# A nanobody against an Amycolatopsis DUF2795 protein

The starting design is a 124-residue nanobody with no clearly defined position on its target, a DUF2795 domain-containing protein from Amycolatopsis. All structures and effects on binding described here are computed, and none has been tested experimentally.

Target sequence: MPAPDRSSLEQHLAETDYPCGRDELLRRAAAAGGGDAVLGTLGGLTEGDRYENFDAVWEAVSAKHIGGAP

Starting design: QVQLVESGGGLVQAGGSLRLSCAASGFTSSLKFMAWFRRAPGKEREFVAAIILAYGVTFYTDSVKGRFTISRDHAKNTVSLQMNSLRPEDTAVYYCAAMTGYPRFSDSESYDYWGQGTRVTVSA

Folding the sequences together gives this model.
């Protein structure tokens, strides 16, 4: 699955109230019209984890893509 | 081709509860969103609630938050709308809708498939 670039992901999450978890990120991105790449990437985050800010989200997304294919 | 069938509508007193169900059949593997819309007499159809089928993430119009809950059954293509604390202004025909992509979930024009509607009447 292609990763969205940082700027695009950040724009889709611009109105997110942190801290939050995966489901709130998905909710905000879908409301912003995120599409398959953005929603698919966020959907891969661990459901129970909490993110303090966008940098934390980006590190988590980047770590999963660096980890390679499942 | 997908077919949607709603059930669960009826007459209820204000403060009461109803549970609507929508069963999807046919080629359902392509569905991404399912949603409920409603049309009150003399008004345009409005968004009520939606769910992302793959992730279970839910969305609500402001007037129903805290009272209505959309849910899905076991990643299958059946969704329910639990309606609590019903008010007379909730009176409408409720429609189930589904779409195969992730366009704007609150726009009725985004949805490819529609049920026939089920009537909900909330008496004072």
């Amino acid at each position: 699955m292609p990763a969205p670039d940082r700027s695009s992901l950040e724009q889709h999450l611009a109105e997110t109230d942190y801290p939050c978890g995966r489901d709130e990120l998905l909710r905000r991105a879908a409301a912003a019209g995120g599409g398959d790449a953005v929603l698919g990437t966020l959907g891969g985050l661990t459901e129970g984890d909490r993110y303090e800010n966008f940098d934390a989200v980006w590190e988590a997304v980047s770590a999963k893509h660096i980890g390679g294919a499942p | 081709q997908v077919q949607l069938v709603e059930s669960g509508g009826g007459l209820v007193q204000a403060g009461g509860s109803l549970r609507l169900s929508c069963a999807a059949s046919g080629f359902t593997s392509s569905l991404k969103f399912m949603a409920w819309f409603r049309r009150a007499p003399g008004k345009e159809r409005e968004f009520v609630a939606a769910i992302i089928l793959a992730y279970g993430v839910t969305f609500y119009t402001d007037s129903v938050k805290g009272r209505f809950t959309i849910s899905r059954d076991h990643a299958k293509n059946t969704v329910s709308l639990q309606m609590n604390s019903l008010r007379p202004e909730d009176t409408a025909v409720y429609y189930c809708a589904a779409m195969t992509g992730y366009p704007r979930f609150s726009d009725s024009e985004s949805y490819d498939y529609w049920g026939q509607g089920t009537r909900v009447t909330v008496s004072a």

Residues are numbered sequentially along each chain, not by an antibody scheme. All mutations are in the binder's three recognition loops, CDR1 to CDR3.

## The CDR1 and CDR2 side

The first variant changes Tyr55 to Val in CDR2, and it ranks lower. A large aromatic side chain becomes a short, branched one, but neither design docks reliably, so contacts cannot explain the difference. The starting design is kept.

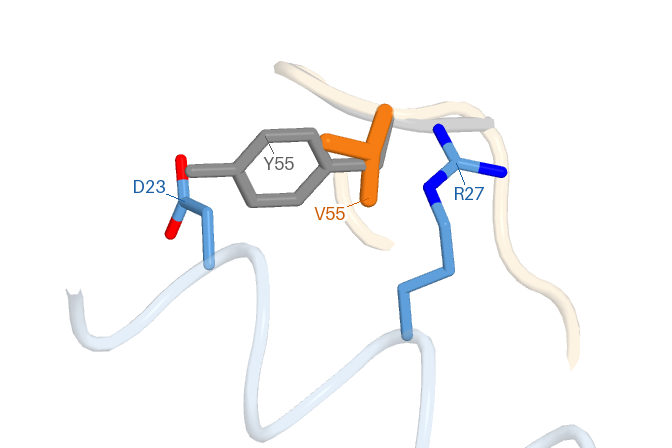
Tyr55 to Val with target Asp23 and Arg27, showing the old side chain in gray, the new one in orange and target residues in blue. Here and below, any dashes link polar atoms that lie close in one sampled model; the text follows the consensus of the predictions, so the two can differ.

With Phe33 to Tyr in CDR1 and Tyr55 to Trp, predicted binding is improved. The binder now has a defined pose, in which Trp55 lies against target Arg22, Leu26, Leu39, Gly40 and Gly43, while Tyr33 only grazes target Ala30 and Leu39. Glycines in a helix leave a shallow surface that a broad indole ring can cover. That suggests Trp55 contributes more, although the mutations are not tested separately. Both are carried forward in the best design so far.

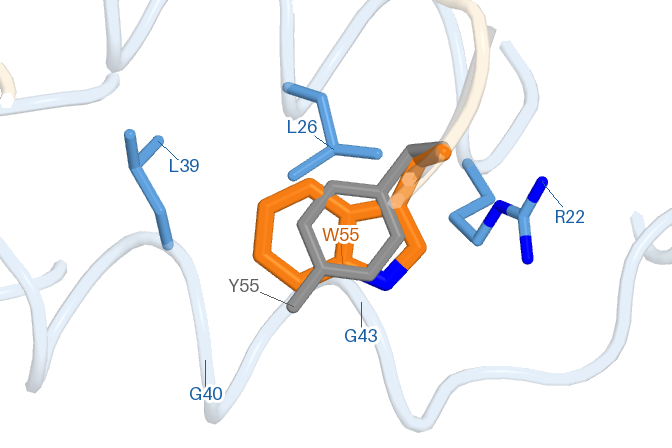
Tyr55 to Trp with target Arg22, Leu26, Leu39, Gly40 and Gly43.

## The aromatic residues of CDR2 and CDR3

Combining Tyr33 to Glu, Phe59 to Tyr, Tyr102 to Ser and Phe105 to Asn greatly reduces predicted binding. Beforehand, Phe59 in CDR2 rests on target Arg27 and Ala30. In CDR3, Tyr102 covers target Gly35, Asp36 and Leu39, and Phe105 meets target Ala30. The variant has no reliable pose, perhaps because polar replacements suit this largely nonpolar surface poorly.

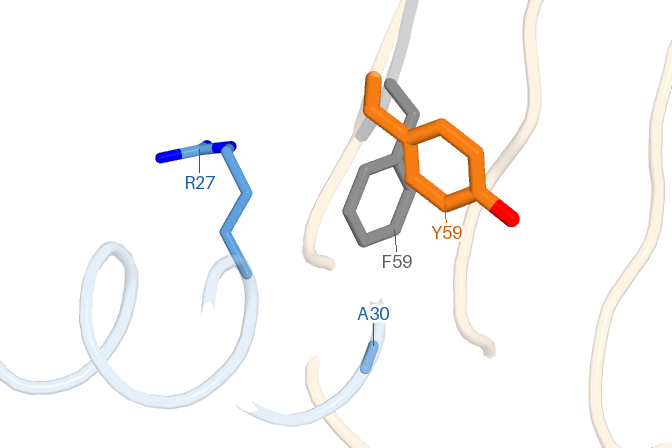
Phe59 to Tyr with target Arg27 and Ala30.

A variant with Trp55 to Leu, Phe59 to Trp, Tyr102 to Gly and Phe105 to Ile ranks far lower than the best design so far. All four positions contact the target beforehand, and afterward the binder's placement is uncertain. Lost aromatic surface is a plausible cause, as is crowding at position 59.

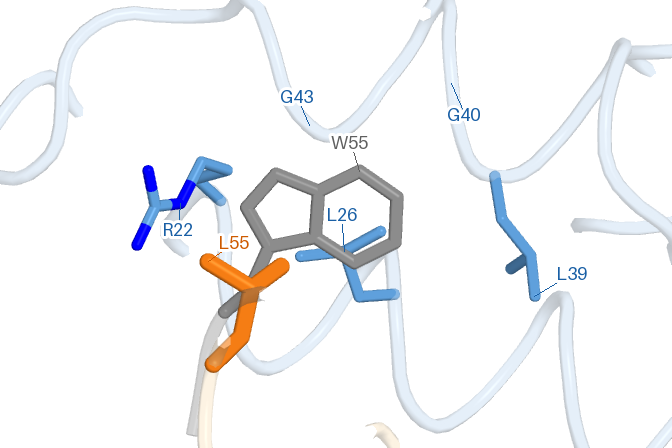
Trp55 to Leu with target Arg22, Leu26, Leu39, Gly40 and Gly43.

Changing Ile52 to Pro and Tyr102 to Arg sharply reduces predicted binding, and no clear pose remains. Ile52 has no stable target contact, but proline could distort CDR2. Arginine might in principle pair with target Asp36, yet it also replaces a ring lying on target Leu39. Either mutation could be responsible.

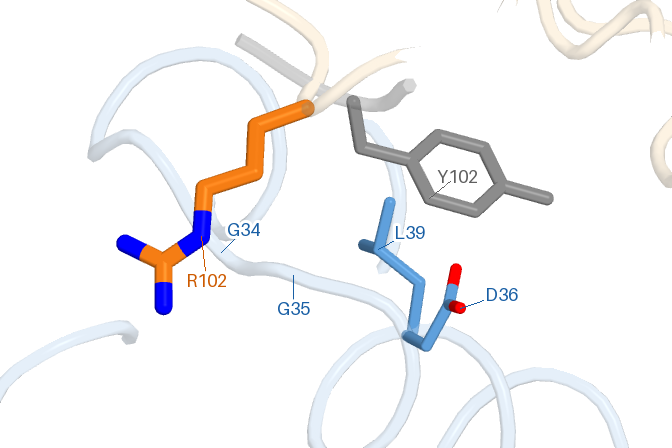
Tyr102 to Arg with target Gly34, Gly35, Asp36 and Leu39.

Tyr102 to Ala together with Phe105 to Tyr leaves predicted binding essentially unchanged. Ala102 gives up the tyrosine's contacts, Tyr105 still rests on target Ala30, and binder Lys32 gains a salt bridge to target Asp36, which may offset the lost packing. The ring at 102 is dispensable in this combination, but the variant is not carried forward.

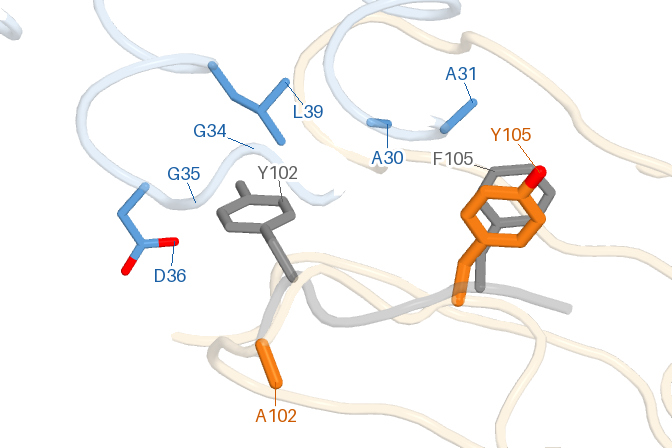
Tyr102 to Ala and Phe105 to Tyr with target Ala30, Ala31, Gly35, Asp36 and Leu39.

With Tyr33 to Val, Trp55 to Leu, Tyr102 to Gly and Phe105 to Ile, the design ranks far lower. Four rings that touch the target disappear at once, and so does the defined pose. The smaller replacements probably cannot cover the same shallow surface.

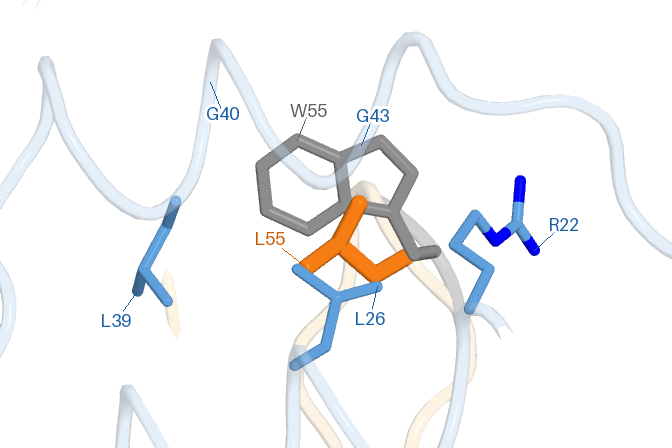
Trp55 to Leu with target Arg22, Leu26, Leu39, Gly40 and Gly43.

On its own, Tyr102 to His ranks about level with the best design so far. Histidine makes no lasting contact where tyrosine lies on target Gly35, Asp36 and Leu39. As with alanine, this suggests that the packing is worth little in the present loop. Tyr102 stays.

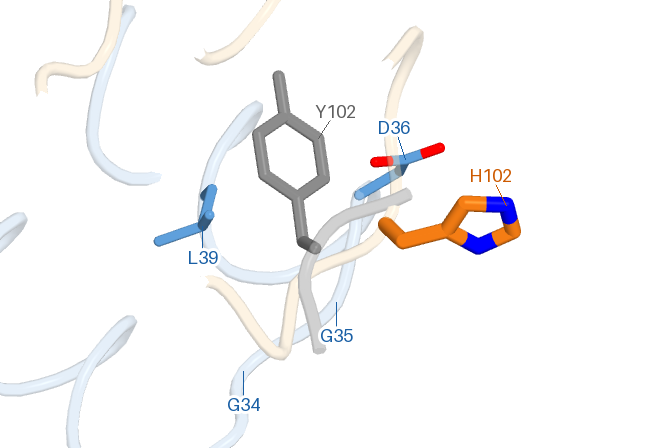
Tyr102 to His with target Gly34, Gly35, Asp36 and Leu39.

## CDR3 and the target's glycine loop

Pro103 to Gly greatly improves predicted binding. Proline has no stable contact and glycine only brushes target Gly34, so the gain appears to come through their neighbors. The backbone of binder Tyr102 now hydrogen-bonds to target Asp36, and binder Arg104 settles against target Gly33, although binder Trp55 loses its packing with target Leu39. Removing proline's backbone constraint probably lets CDR3 fit the target's glycine loop more closely. This becomes the best design so far.

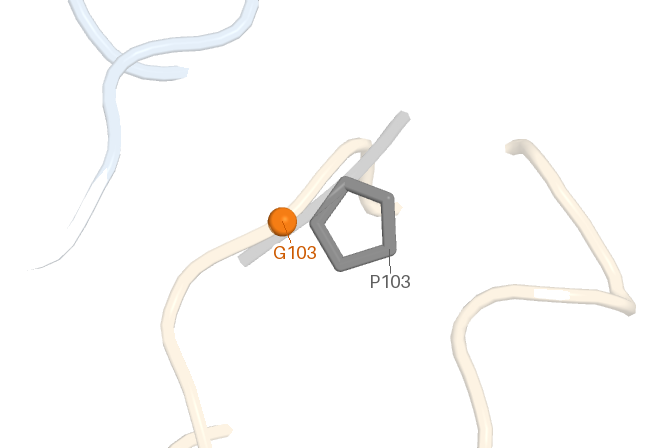
Pro103 to Gly, with no target residue near enough to be drawn.

The combination of Trp55 to Leu, Gly101 to His, Tyr102 to Asn and Arg104 to Val ranks far lower. It replaces both the indole on the target's helices and the residues facing target Gly33, Gly35 and Asp36. Disturbing both patches may be why the binder no longer docks reliably.

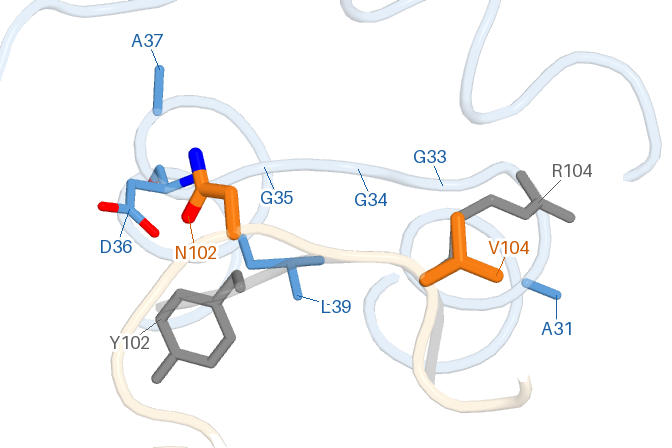
Tyr102 to Asn and Arg104 to Val with target Ala31, Gly33, Gly35, Asp36 and Leu39.

After Tyr102 to Phe, predicted binding is about the same. Phenylalanine keeps the packing on target Gly35, Asp36 and Leu39 and the backbone hydrogen bond, though binder Arg104 slips off target Gly33. The tyrosine hydroxyl seems to add little, and the best design so far is retained.

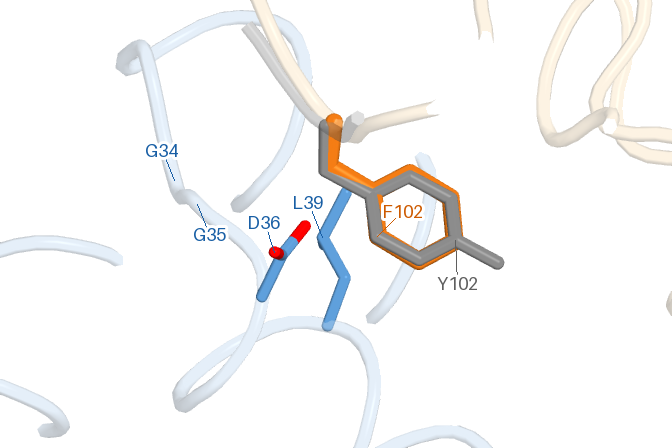
Tyr102 to Phe with target Gly34, Gly35, Asp36 and Leu39.

Tyr102 to Gly strongly reduces predicted binding. The ring's packing and the backbone hydrogen bond give way to a glancing contact with target Asp36. Binder Trp55 regains target Leu39 and binder Arg104 hydrogen-bonds to the backbone of target Ala31, without making up the loss. Alanine and histidine are tolerated next to Pro103, so the ring may matter more in the rearranged loop. Alternatively, consecutive glycines at binder positions 101 to 103 may leave CDR3 too flexible.

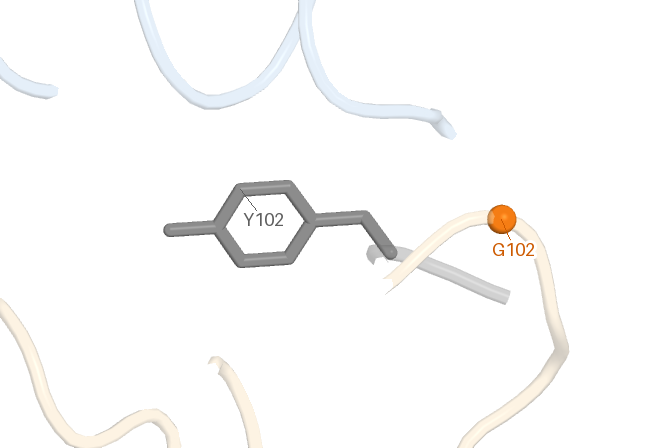
Tyr102 to Gly, with no target residue near enough to be drawn.

## Across the target's helices and loop

A variant carrying Ile52 to Phe, Trp55 to Tyr, Phe59 to Asn and Tyr102 to Asn ranks far lower, and its pose is uncertain. It adds bulk where Ile52 now grazes target Ala30, shrinks the ring at 55 and replaces two other packing rings with polar amides. Any of these could spoil the fit.

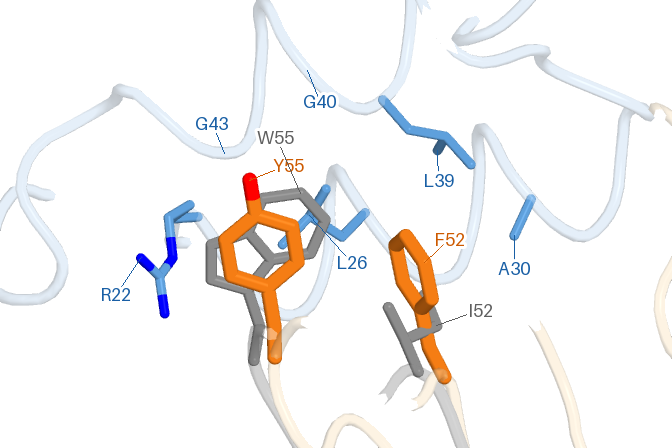
Trp55 to Tyr and Ile52 to Phe with target Arg22, Leu26, Ala30, Leu39 and Gly43.

Together, Val57 to Ala, Gly103 to Leu, Arg104 to Tyr and Phe105 to Val reduce predicted binding substantially. Val57 otherwise sits against target Asp23, Leu26 and Arg27, and Phe105 against target Ala30 and Ala31. Shortening both may remove useful packing, while leucine and tyrosine may fit poorly by the target's glycine loop. With no dependable pose, these remain possibilities.

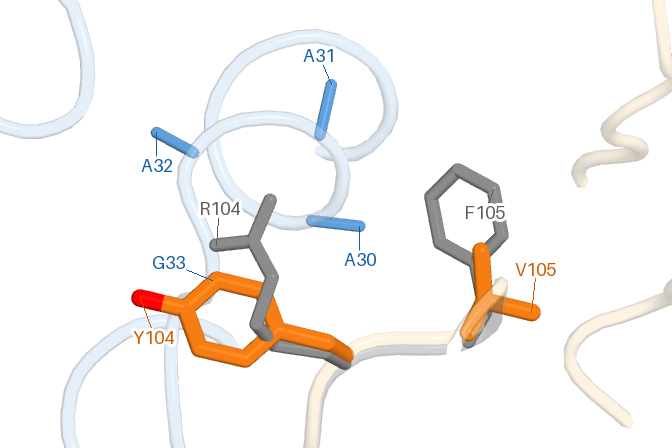
Arg104 to Tyr and Phe105 to Val with target Ala30, Ala31, Ala32 and Gly33.

Pairing Tyr102 to Asn with Arg104 to Val ranks far lower. Asn102 still touches target Gly35 and hydrogen-bonds to the backbone of target Asp36, but no longer reaches target Leu39, and Val104 loses contact with target Gly33. Elsewhere, binder Lys32 gains a salt bridge to target Asp36, and binder Trp55 adds packing on target Leu39 and Gly40. These gains apparently cannot replace a close CDR3 fit.

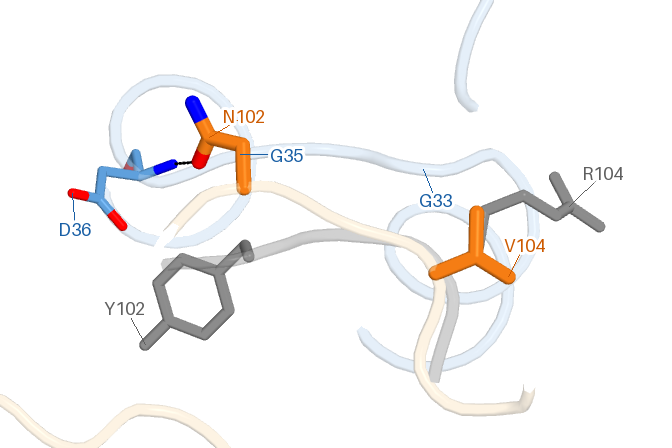
Tyr102 to Asn and Arg104 to Val with target Gly33, Gly35 and Asp36.

With Trp55 to Val and Phe105 to Tyr, predicted binding is greatly reduced. Valine still meets target Arg22 and Leu26 but loses tryptophan's packing on target Gly43 and its hydrogen bond to that backbone. Tyr105 keeps target Ala30 but not Ala31, and the backbone of binder Thr58 loses a hydrogen bond to target Arg27. Because Tyr105 is tolerated in an earlier combination, the missing indole is the likelier cause, though this variant does not isolate it.

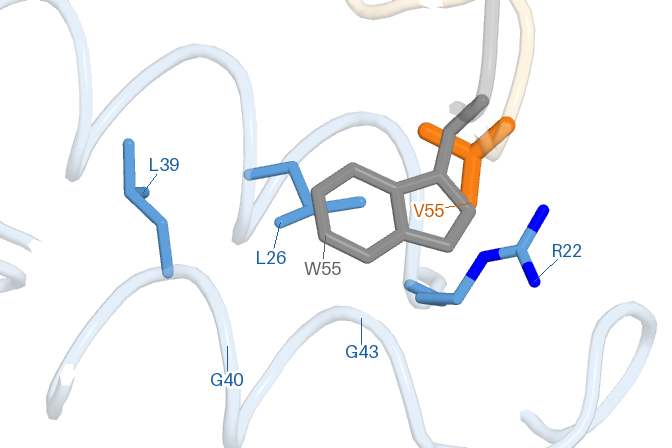
Trp55 to Val with target Arg22, Leu26, Leu39, Gly40 and Gly43.

A variant with Gly101 to Glu, Tyr102 to Phe, Gly103 to Ala and Ser108 to Glu ranks higher, and all four mutations are kept. Phe102 preserves the tyrosine's contacts, Ala103 still brushes target Gly34, and position 108 has no stable contact before or after. Glu101 brings a negative charge near target Asp36, which is normally unfavorable. However, binder Lys32 gains a salt bridge to that aspartate, and binder Arg104 gains a hydrogen bond to the backbone of target Ala31. Replacing two glycines may also steady CDR3, but no single mutation can be credited.

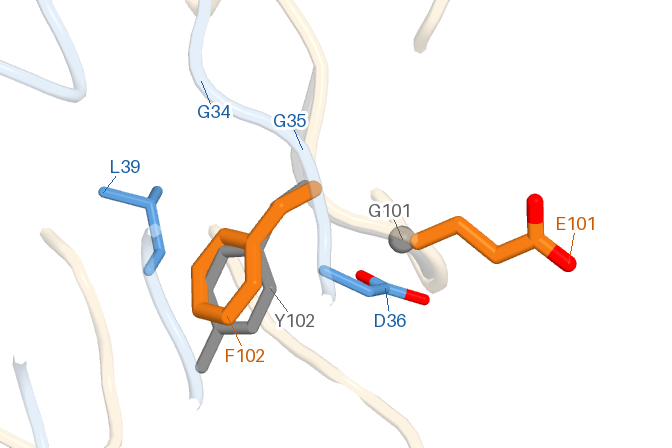
Tyr102 to Phe and Gly101 to Glu with target Gly34, Gly35, Asp36 and Leu39.

## The whole interface

This last variant is the best overall, ranking far above the start with a confidently predicted interface. It carries Phe33 to Tyr, Tyr55 to Trp, Gly101 to Glu, Tyr102 to Phe, Pro103 to Ala and Ser108 to Glu.

Final design: QVQLVESGGGLVQAGGSLRLSCAASGFTSSLKYMAWFRRAPGKEREFVAAIILAWGVTFYTDSVKGRFTISRDHAKNTVSLQMNSLRPEDTAVYYCAAMTEFARFSDEESYDYWGQGTRVTVSA

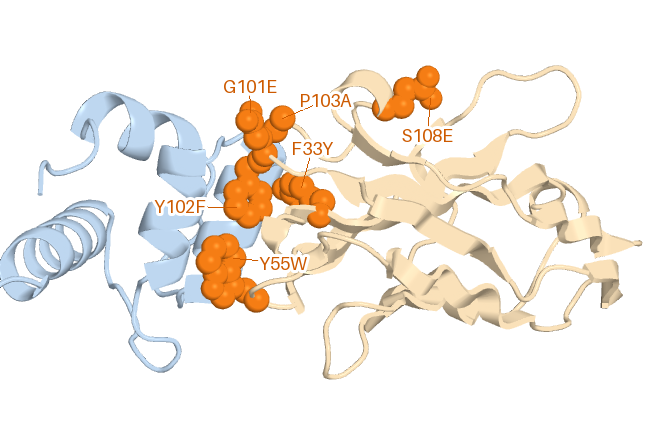
The final complex, with the target in pale blue, the binder in pale orange and side chains that differ from the start as orange spheres.

The predictions favor a binder that covers the target's helices with broad, mostly nonpolar side chains. Trp55 lies over target Arg22, Leu26, Leu39 and Gly43, while Val57, Phe59 and Phe105 extend the cover from target Asp23 to Ala31, though those three are never mutated alone. At the target's glycine loop, the predictions favor Phe or Tyr at binder position 102 and a small residue, Gly or Ala, in place of proline at 103. Polar contacts complete the fit: binder Lys32 and the backbone of residue 102 engage target Asp36, and binder Arg104 hydrogen-bonds to the backbone of target Ala31 and Ala32.

The predictions disfavor smaller side chains at binder position 55, glycine at 102 in an already flexible loop, and trading several interface rings at once for small or polar residues.